The target is a DUF2190 domain-containing protein.

Target sequence: MAVGDIKGEEAIVQVLTAGAAVAKGDVVHLESDGKWDPVVATDKGKFAVAIEAASGDAVEFRAVVWGRVEVTATAATIAAWQNVIAGSTGKIAKAVDMVALDAPASYAEAGVQTELDKIQDPRIFVGTVTEAFGSGATGTLWVGLVA

Starting binder sequence: SNMRLVIIELKKQLKQAEKDLKDAEEEVAREKFSSAELDYKKDRIKKKKQLVMLLKIVIKALEANEENEKKAMRILRLTMRTISYLQQ

Modelled complex:
Amino acid sequence: MAVGDIKGEEAIVQVLTAGAAVAKGDVVHLESDGKWDPVVATDKGKFAVAIEAASGDAVEFRAVVWGRVEVTATAATIAAWQNVIAGSTGKIAKAVDMVALDAPASYAEAGVQTELDKIQDPRIFVGTVTEAFGSGATGTLWVGLVA
Amino acid sequence: SNMRLVIIELKKQLKQAEKDLKDAEEEVAREKFSSAELDYKKDRIKKKKQLVMLLKIVIKALEANEENEKKAMRILRLTMRTISYLQQ
């Protein structure tokens, strides 16, 4: 069994409640109702990786909330030790490249905010991959670790 | 209140951030790394560059608004969490 396998002794496992069907190996995201759904792109906040399936809403399942676990990436290559974000269908995705800040047009709140907006919200990060992923491949994620 | 002391502290942080960036750039230039390690270290350098530039921007913005304490304080509060994040 590859996806959803714990890959290190450090893993912290908790019982979570699903808000939708969850496959083993899905990255899940905490929703406002306290339940966990497979991630979609744009999710941010709290993440975990299911280590067993849940058939649907209100079903309990075990998940890694911090530690190394096997997951699936979306269609992009990801270098080892890169921070990753939520992708579609319970997968991780390559983070968008960081952009350089520039001198703002004005040194007032609006100009400062424009440059701040170029810095990624740290809450988008699911964790850090510990190996390179090929496009659509499986590999080891350290969920909760943001470098 | 004492925005001048805040600016002095941020200038100290800027000097440290510039040193950290220089050290990181020299490490990448001097040492041999795998392709994956190099990509990781280059991403860390990009984050250090963002920190250096953000500190420069904030210092200039605070200096430009030093006589208007409310505006200067809003700029400081707007940026402090992001500065802290980039320092990690």

All structures and outcomes here are computed predictions, not measurements.

Q: Is the R44M, I57D, T79N candidate predicted to bind worse than the starting design?

A: Yes, far worse, with no reliable bound structure. Binder I57 normally rests against target L101, P104, Y107 and E115. An aspartate would bring negative charge into a largely nonpolar patch beside a glutamate, a plausible cause, though the other substitutions may contribute. The starting design remains the incumbent.

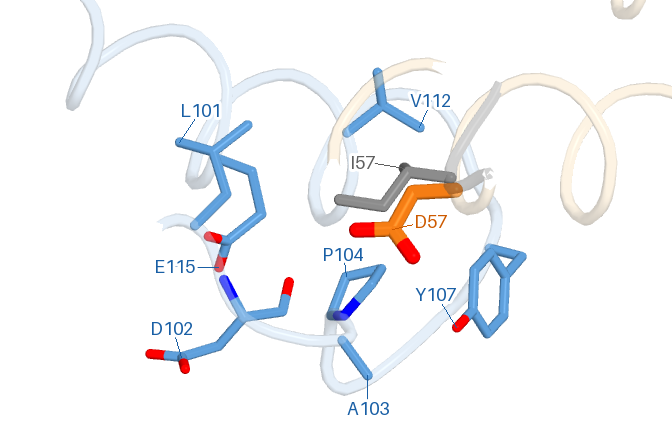
I57D overlaid on the earlier pose, with the old side chain gray, the new one orange, and target residues including L101, P104, Y107 and E115 blue. In every panel, a dashed line is a polar contact in that particular model; the text counts only contacts that most of the models share.

Q: Is my colleague right that the D39E, T82K candidate should bind more poorly in the model?

A: No, it is predicted to bind more strongly and becomes the incumbent. In helix 3, binder K82 keeps threonine's contacts with target L116 and I119 and adds a hydrogen bond to the I119 backbone. Lysine's long carbon stem and polar tip can serve both roles. Binder E39 only grazes target A79 and Q82, and neither substitution is tested alone.

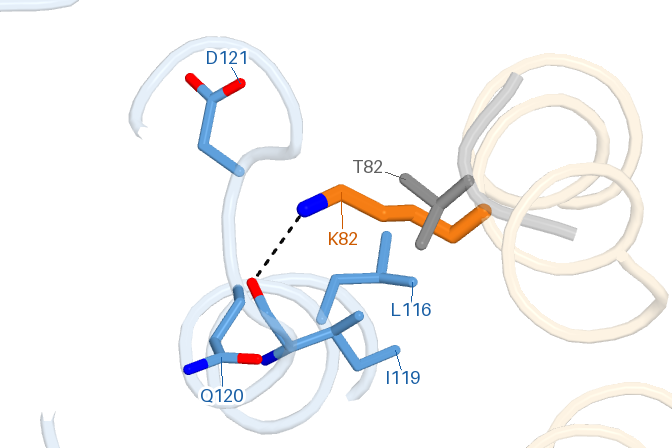
T82K with target L116, I119, Q120 and D121.

Q: Do M53L, I57V and T79I reduce the binder's predicted hold?

A: Yes, greatly. In helix 2, binder M53 spans target L101, D102 and A103, whereas leucine reaches only L101. Valine at 57 keeps target P104 but loses L101, Y107, V112 and E115. Binder I79 still meets target L116. All three are hydrophobic, so reach and shape seem to matter too.

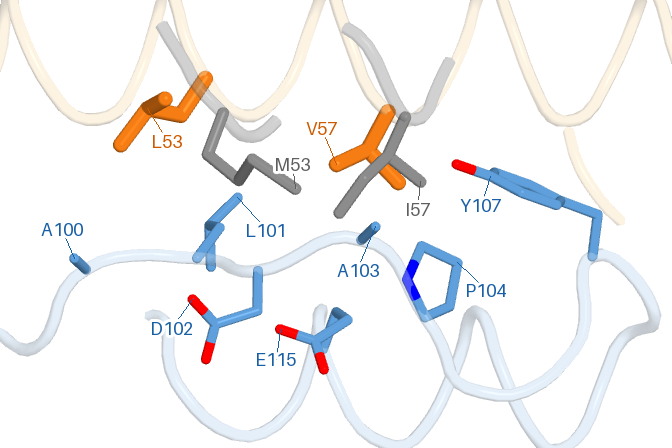
I57V and M53L with target L101 through P104, Y107 and E115.

Q: With A36D and T79S, is the binder predicted to become less sticky?

A: No, about equally sticky, and neither is kept. In a binder loop, D36 sits more closely against target A80, while the smaller S79 only brushes target V112 and L116. Binder L78 loses L116, but L54 and I75 pick up target I119 and V112, perhaps compensating.

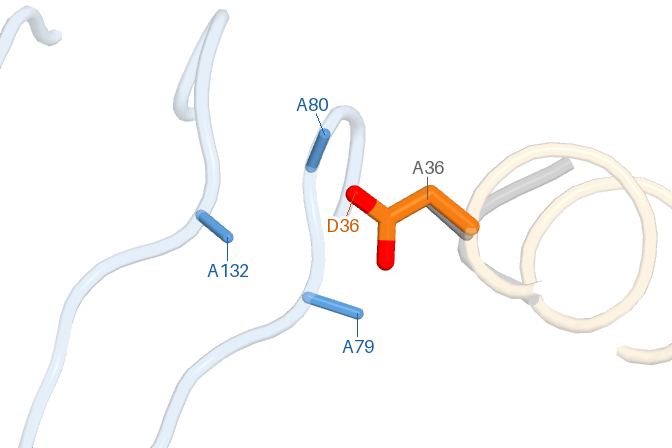
A36D with target A79, A80 and A132.

Q: Is A36D alone predicted to bind worse than the incumbent?

A: No, it is about equivalent and is set aside. The aspartate again meets target A80, and binder E39 and Y40 settle against target A79 and W81. These extra contacts bring no clear benefit.

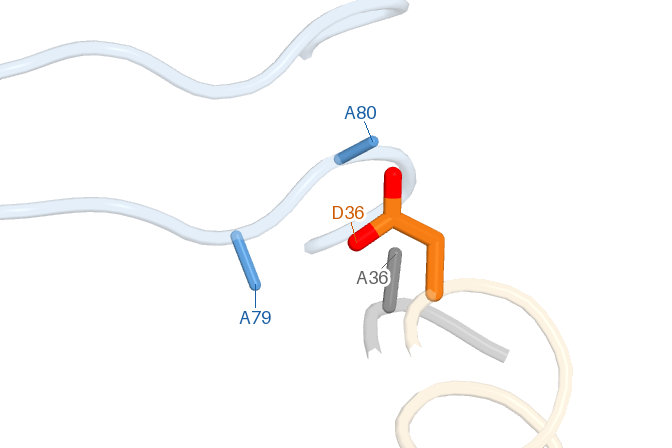
A36D with target A79 and A80.

Q: My colleague expects poorer modelled binding from D43E, Q50R and L86F. Is that so?

A: No, predicted binding is comparable, and the incumbent stays. Binder R50 preserves glutamine's hydrogen bond to the target V99 backbone, adds another to the K118 backbone, and trades L101 for M98 and I119. Binder E43 loses target M98, while F86 keeps I119. Gains and losses may cancel.

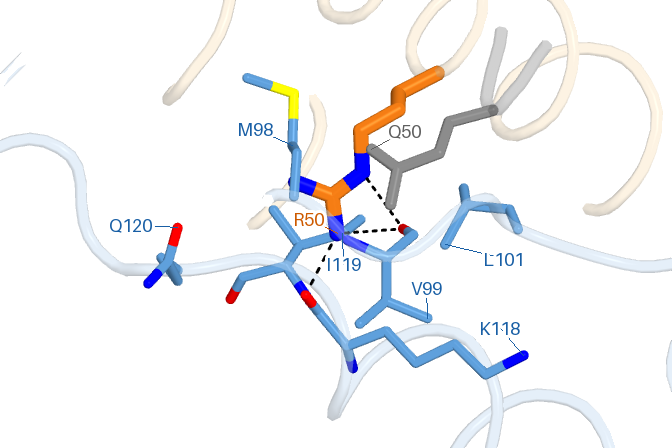
Q50R with target M98, V99, L101, K118 and I119.

Q: May I ask whether Y40L, M53P and K60R weaken the modelled hold?

A: Yes, they weaken it. Binder P53 retains target L101 but loses D102 and A103, and proline lacks the backbone hydrogen needed within a helix, making it the likeliest cause. Binder L40 trades light contact with target W81 and Q82 for A147, while R60 stays against target Y107.

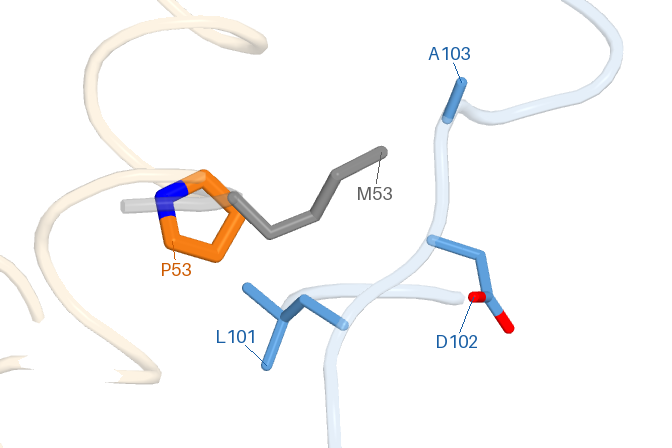
M53P with target L101, D102 and A103.

Q: Does Q50W make the binder less sticky in the prediction?

A: Yes, less sticky. Tryptophan keeps the hydrogen bond to the target V99 backbone and the contact with L101, and adds M98 and I119, so the contacts do not explain the decline. A rigid ring may fit here less comfortably than flexible, polar glutamine or arginine.

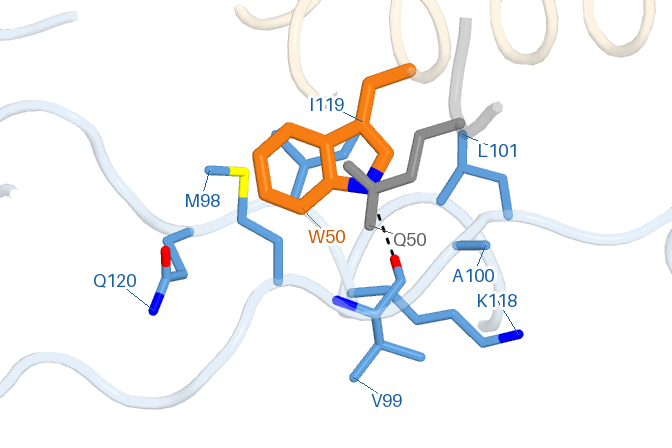
Q50W with target M98, V99, L101 and I119.

Q: Is the N2H, E39D, T79S candidate a worse binder by prediction?

A: No, it is roughly equivalent and is not adopted. Binder position 2, in helix 1, has no lasting target contact, and D39 gives up glutamate's faint ones. S79 again loosens from target L116 while binder L54 and I75 gain contacts, suggesting that a small side chain is tolerated at 79.

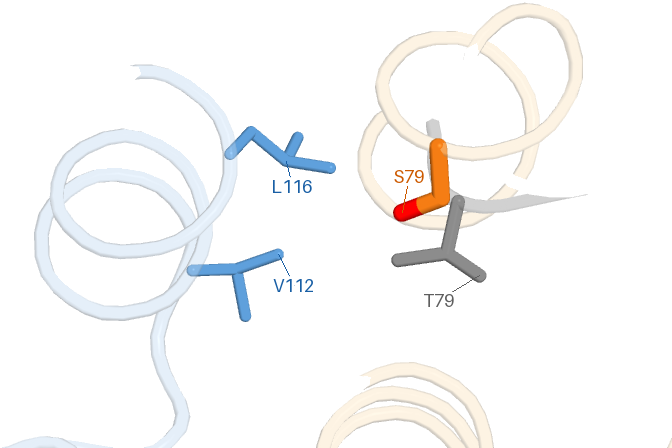
T79S with target V112 and L116.

Q: Would you agree with my colleague that N2H, A36D and E37D lower predicted binding?

A: No, predicted binding is stronger, and this candidate becomes the incumbent. None of the three touches the target consistently, though binder Y40 gains target W81 and binder L78 regains target Q113. The loop aspartates might help position helix 2, but A36D alone made little difference, and the cause remains unresolved.

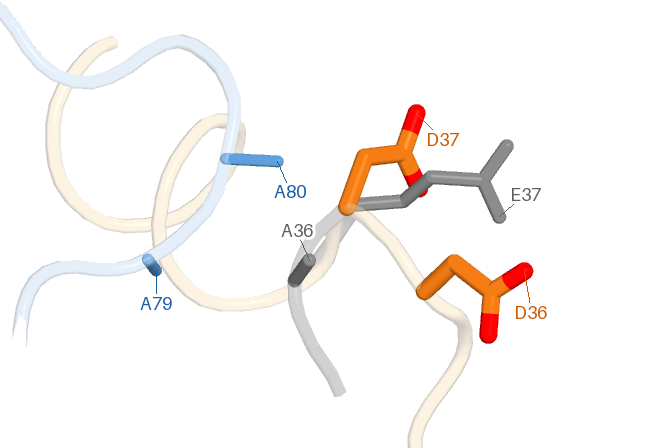
A36D and E37D with target A79 and A80.

Q: Do I75Y, L78N and T79W loosen the computed hold?

A: Yes, severely. Binder L78 lies against target Q113 and L116, whereas asparagine offers only a hydrogen bond to Q113. Binder Y75 meets target E109 and W79 meets V112 and L116, while binder R74 loses its packing with E109. Bulky rings and a lost leucine may spoil the fit of helix 3 against the target helix.

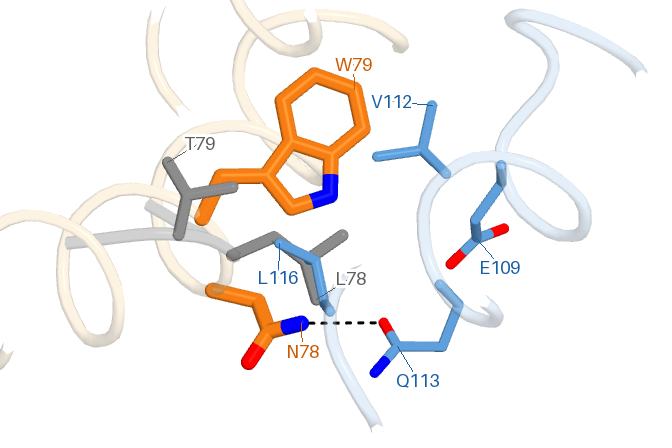
L78N and T79W with target E109, V112, Q113 and L116.

Q: Please tell me, is the D43M candidate expected to be less sticky?

A: No, about as sticky, so D43 stays. Aspartate in this helix 2 position hydrogen-bonds to target Q82 and touches M98. Methionine gives up the bond but lies against Q82, N83, M98 and A147, apparently an even trade.

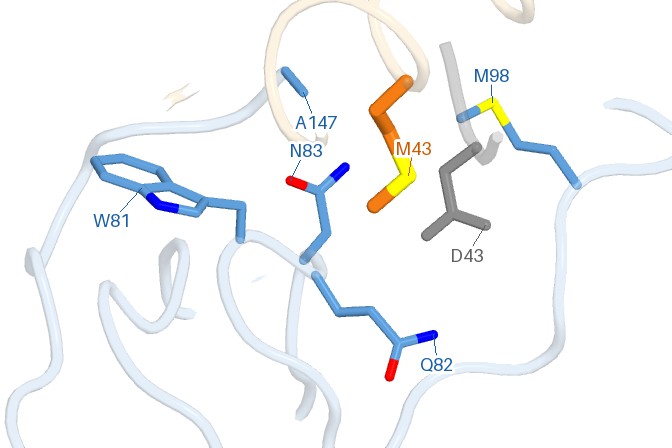
D43M with target Q82, N83, M98 and A147.

Q: Is the D43K, A61Q, R74Y candidate predicted to be worse at binding?

A: Yes, much worse, and no trustworthy complex emerges. Tyrosine cannot replace binder R74's salt bridge to target E109. Glutamine may crowd target Y107 where the small binder A61 sits, and lysine reverses the charge beside target Q82 and M98. Any of these could contribute.

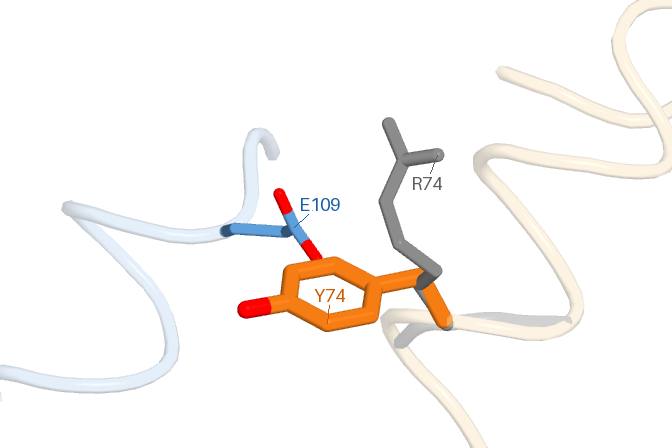
R74Y overlaid on the earlier pose, with target E109.

Q: Is it true, as my colleague thinks, that Y40L, Q50L and L86T give poorer modelled binding?

A: Yes, far poorer in the model. Binder L50 touches target M98 and L101, but its side chain cannot hydrogen-bond to the V99 backbone. Binder L40 loses target W81, and the shorter T86 scarcely reaches target I119. Contacts weaken at separate sites, so the blame cannot be assigned to one.

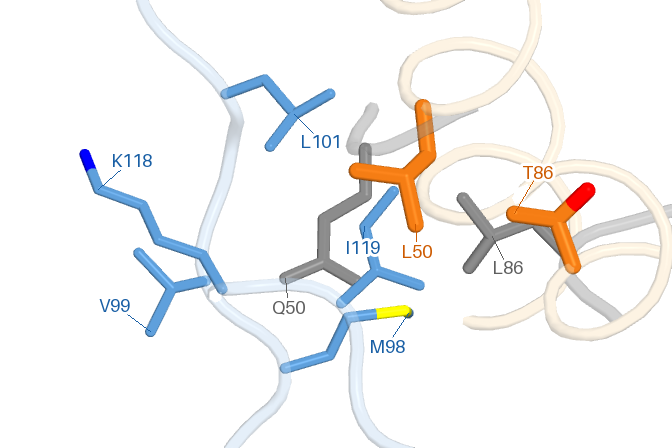
Q50L and L86T with target M98, V99, L101 and I119.

Q: If I may ask, does Y85Q reduce the predicted hold?

A: No, the predicted hold becomes firmer, making this the incumbent. Near the end of helix 3, glutamine keeps tyrosine's contact with target P122 but loses I119, and binder K82 loses its hydrogen bond there. Farther away, binder Y40 gains a backbone-to-backbone hydrogen bond with target W81. Removing the ring may let the whole binder seat better.

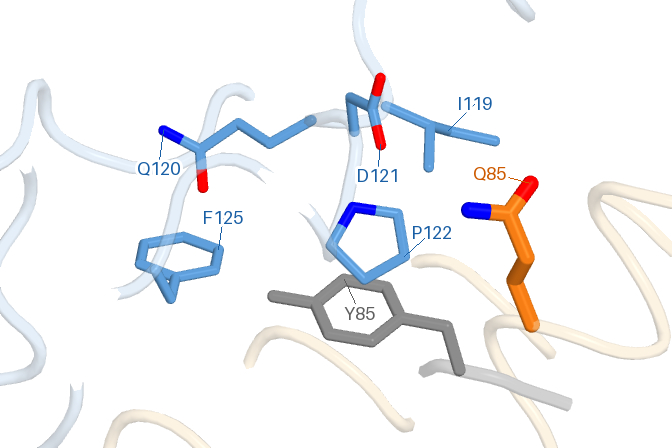
Y85Q with target I119, Q120, D121 and P122.

Q: With I57T and I75K, does computed stickiness fall?

A: Yes, sharply, and the binder finds no dependable placement. Threonine is smaller and more polar than binder I57, so it probably fills the patch at target P104, Y107, V112 and E115 poorly. Binder I75 only skims target Y107 and E109, though lysine there may also contribute.

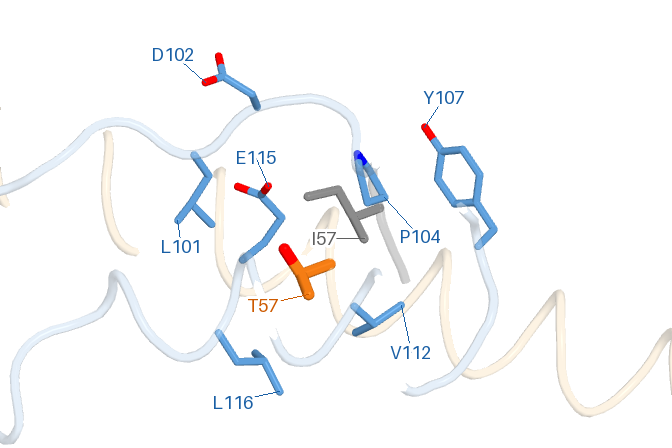
I57T overlaid on the earlier pose, with target P104, Y107, V112 and E115.

Q: Is the L54Y, I57W, R74N candidate expected to bind worse than the incumbent?

A: Yes, far worse, with its bound position uncertain. Binder L54 fits against target L101 and L116, close to binder I57, and large rings at both positions probably overfill the space. Asparagine at 74 also cannot form the salt bridge to target E109.

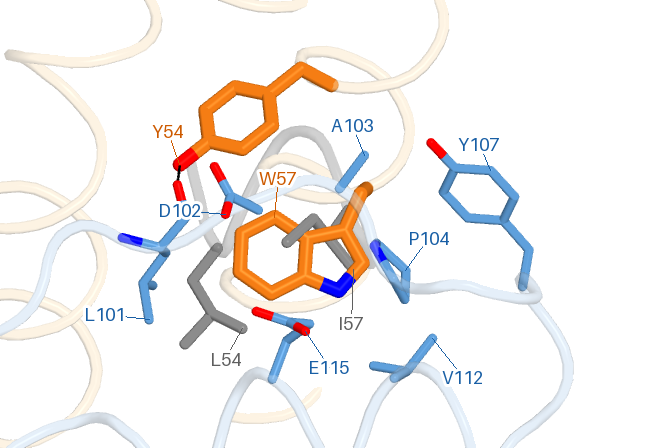
I57W and L54Y with target L101, P104, Y107, V112 and E115.

Q: My colleague suspects that Q50F, K60F and K82V bind more poorly in the model. What is your opinion?

A: Your colleague is right: predicted binding is far poorer, without a credible complex. Phenylalanine at 50 has no polar group for the target V99 backbone. Valine at 82 lacks lysine's reach across target L116 and I119, and F60 puts a rigid ring beside target Y107. Their separate effects are unknown.

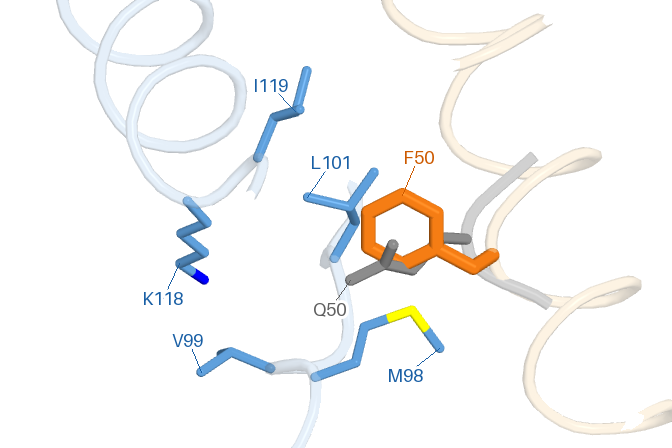
Q50F with target M98, V99, L101, K118 and I119.

The best design is the Y85Q candidate, which carries N2H, A36D, E37D, D39E, T82K and Y85Q and is predicted to bind far better than the start, with a confidently modelled interface.

Final sequence: SHMRLVIIELKKQLKQAEKDLKDAEEEVAREKFSSDDLEYKKDRIKKKKQLVMLLKIVIKALEANEENEKKAMRILRLTMRKISQLQQ

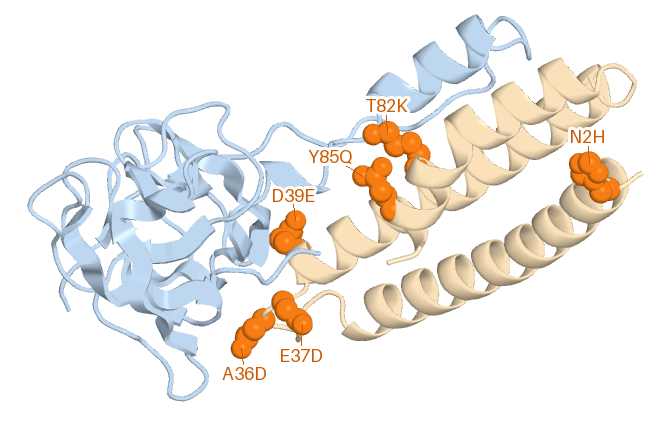
The whole final complex, with the target pale blue, the binder pale orange and side chains that differ from the start as orange spheres.

The predictions favor a snug nonpolar center, with binder M53, L54 and I57 covering target L101 through P104, Y107, V112 and L116. Every candidate replacing I57 fares far worse, though each carries other substitutions too. Binder K60, A61 and N65 flank target Y107, while L78, T79, K82 and L86 follow target L116 and I119.

Around that center, the predictions favor flexible polar side chains: binder Q50 for the target V99 backbone, positively charged R74 for target E109, and glutamine over tyrosine at 85 beside target P122. In the final model, binder Y40 also spans target W81, T128 and L145 through A147, with D36, D37 and E39 gathered at W81.

They argue against shrinking or charging binder position 57, putting proline in helix 2, placing rings or purely nonpolar side chains at 50, and crowding the center with aromatics. Extra contacts alone do not ensure better predicted binding.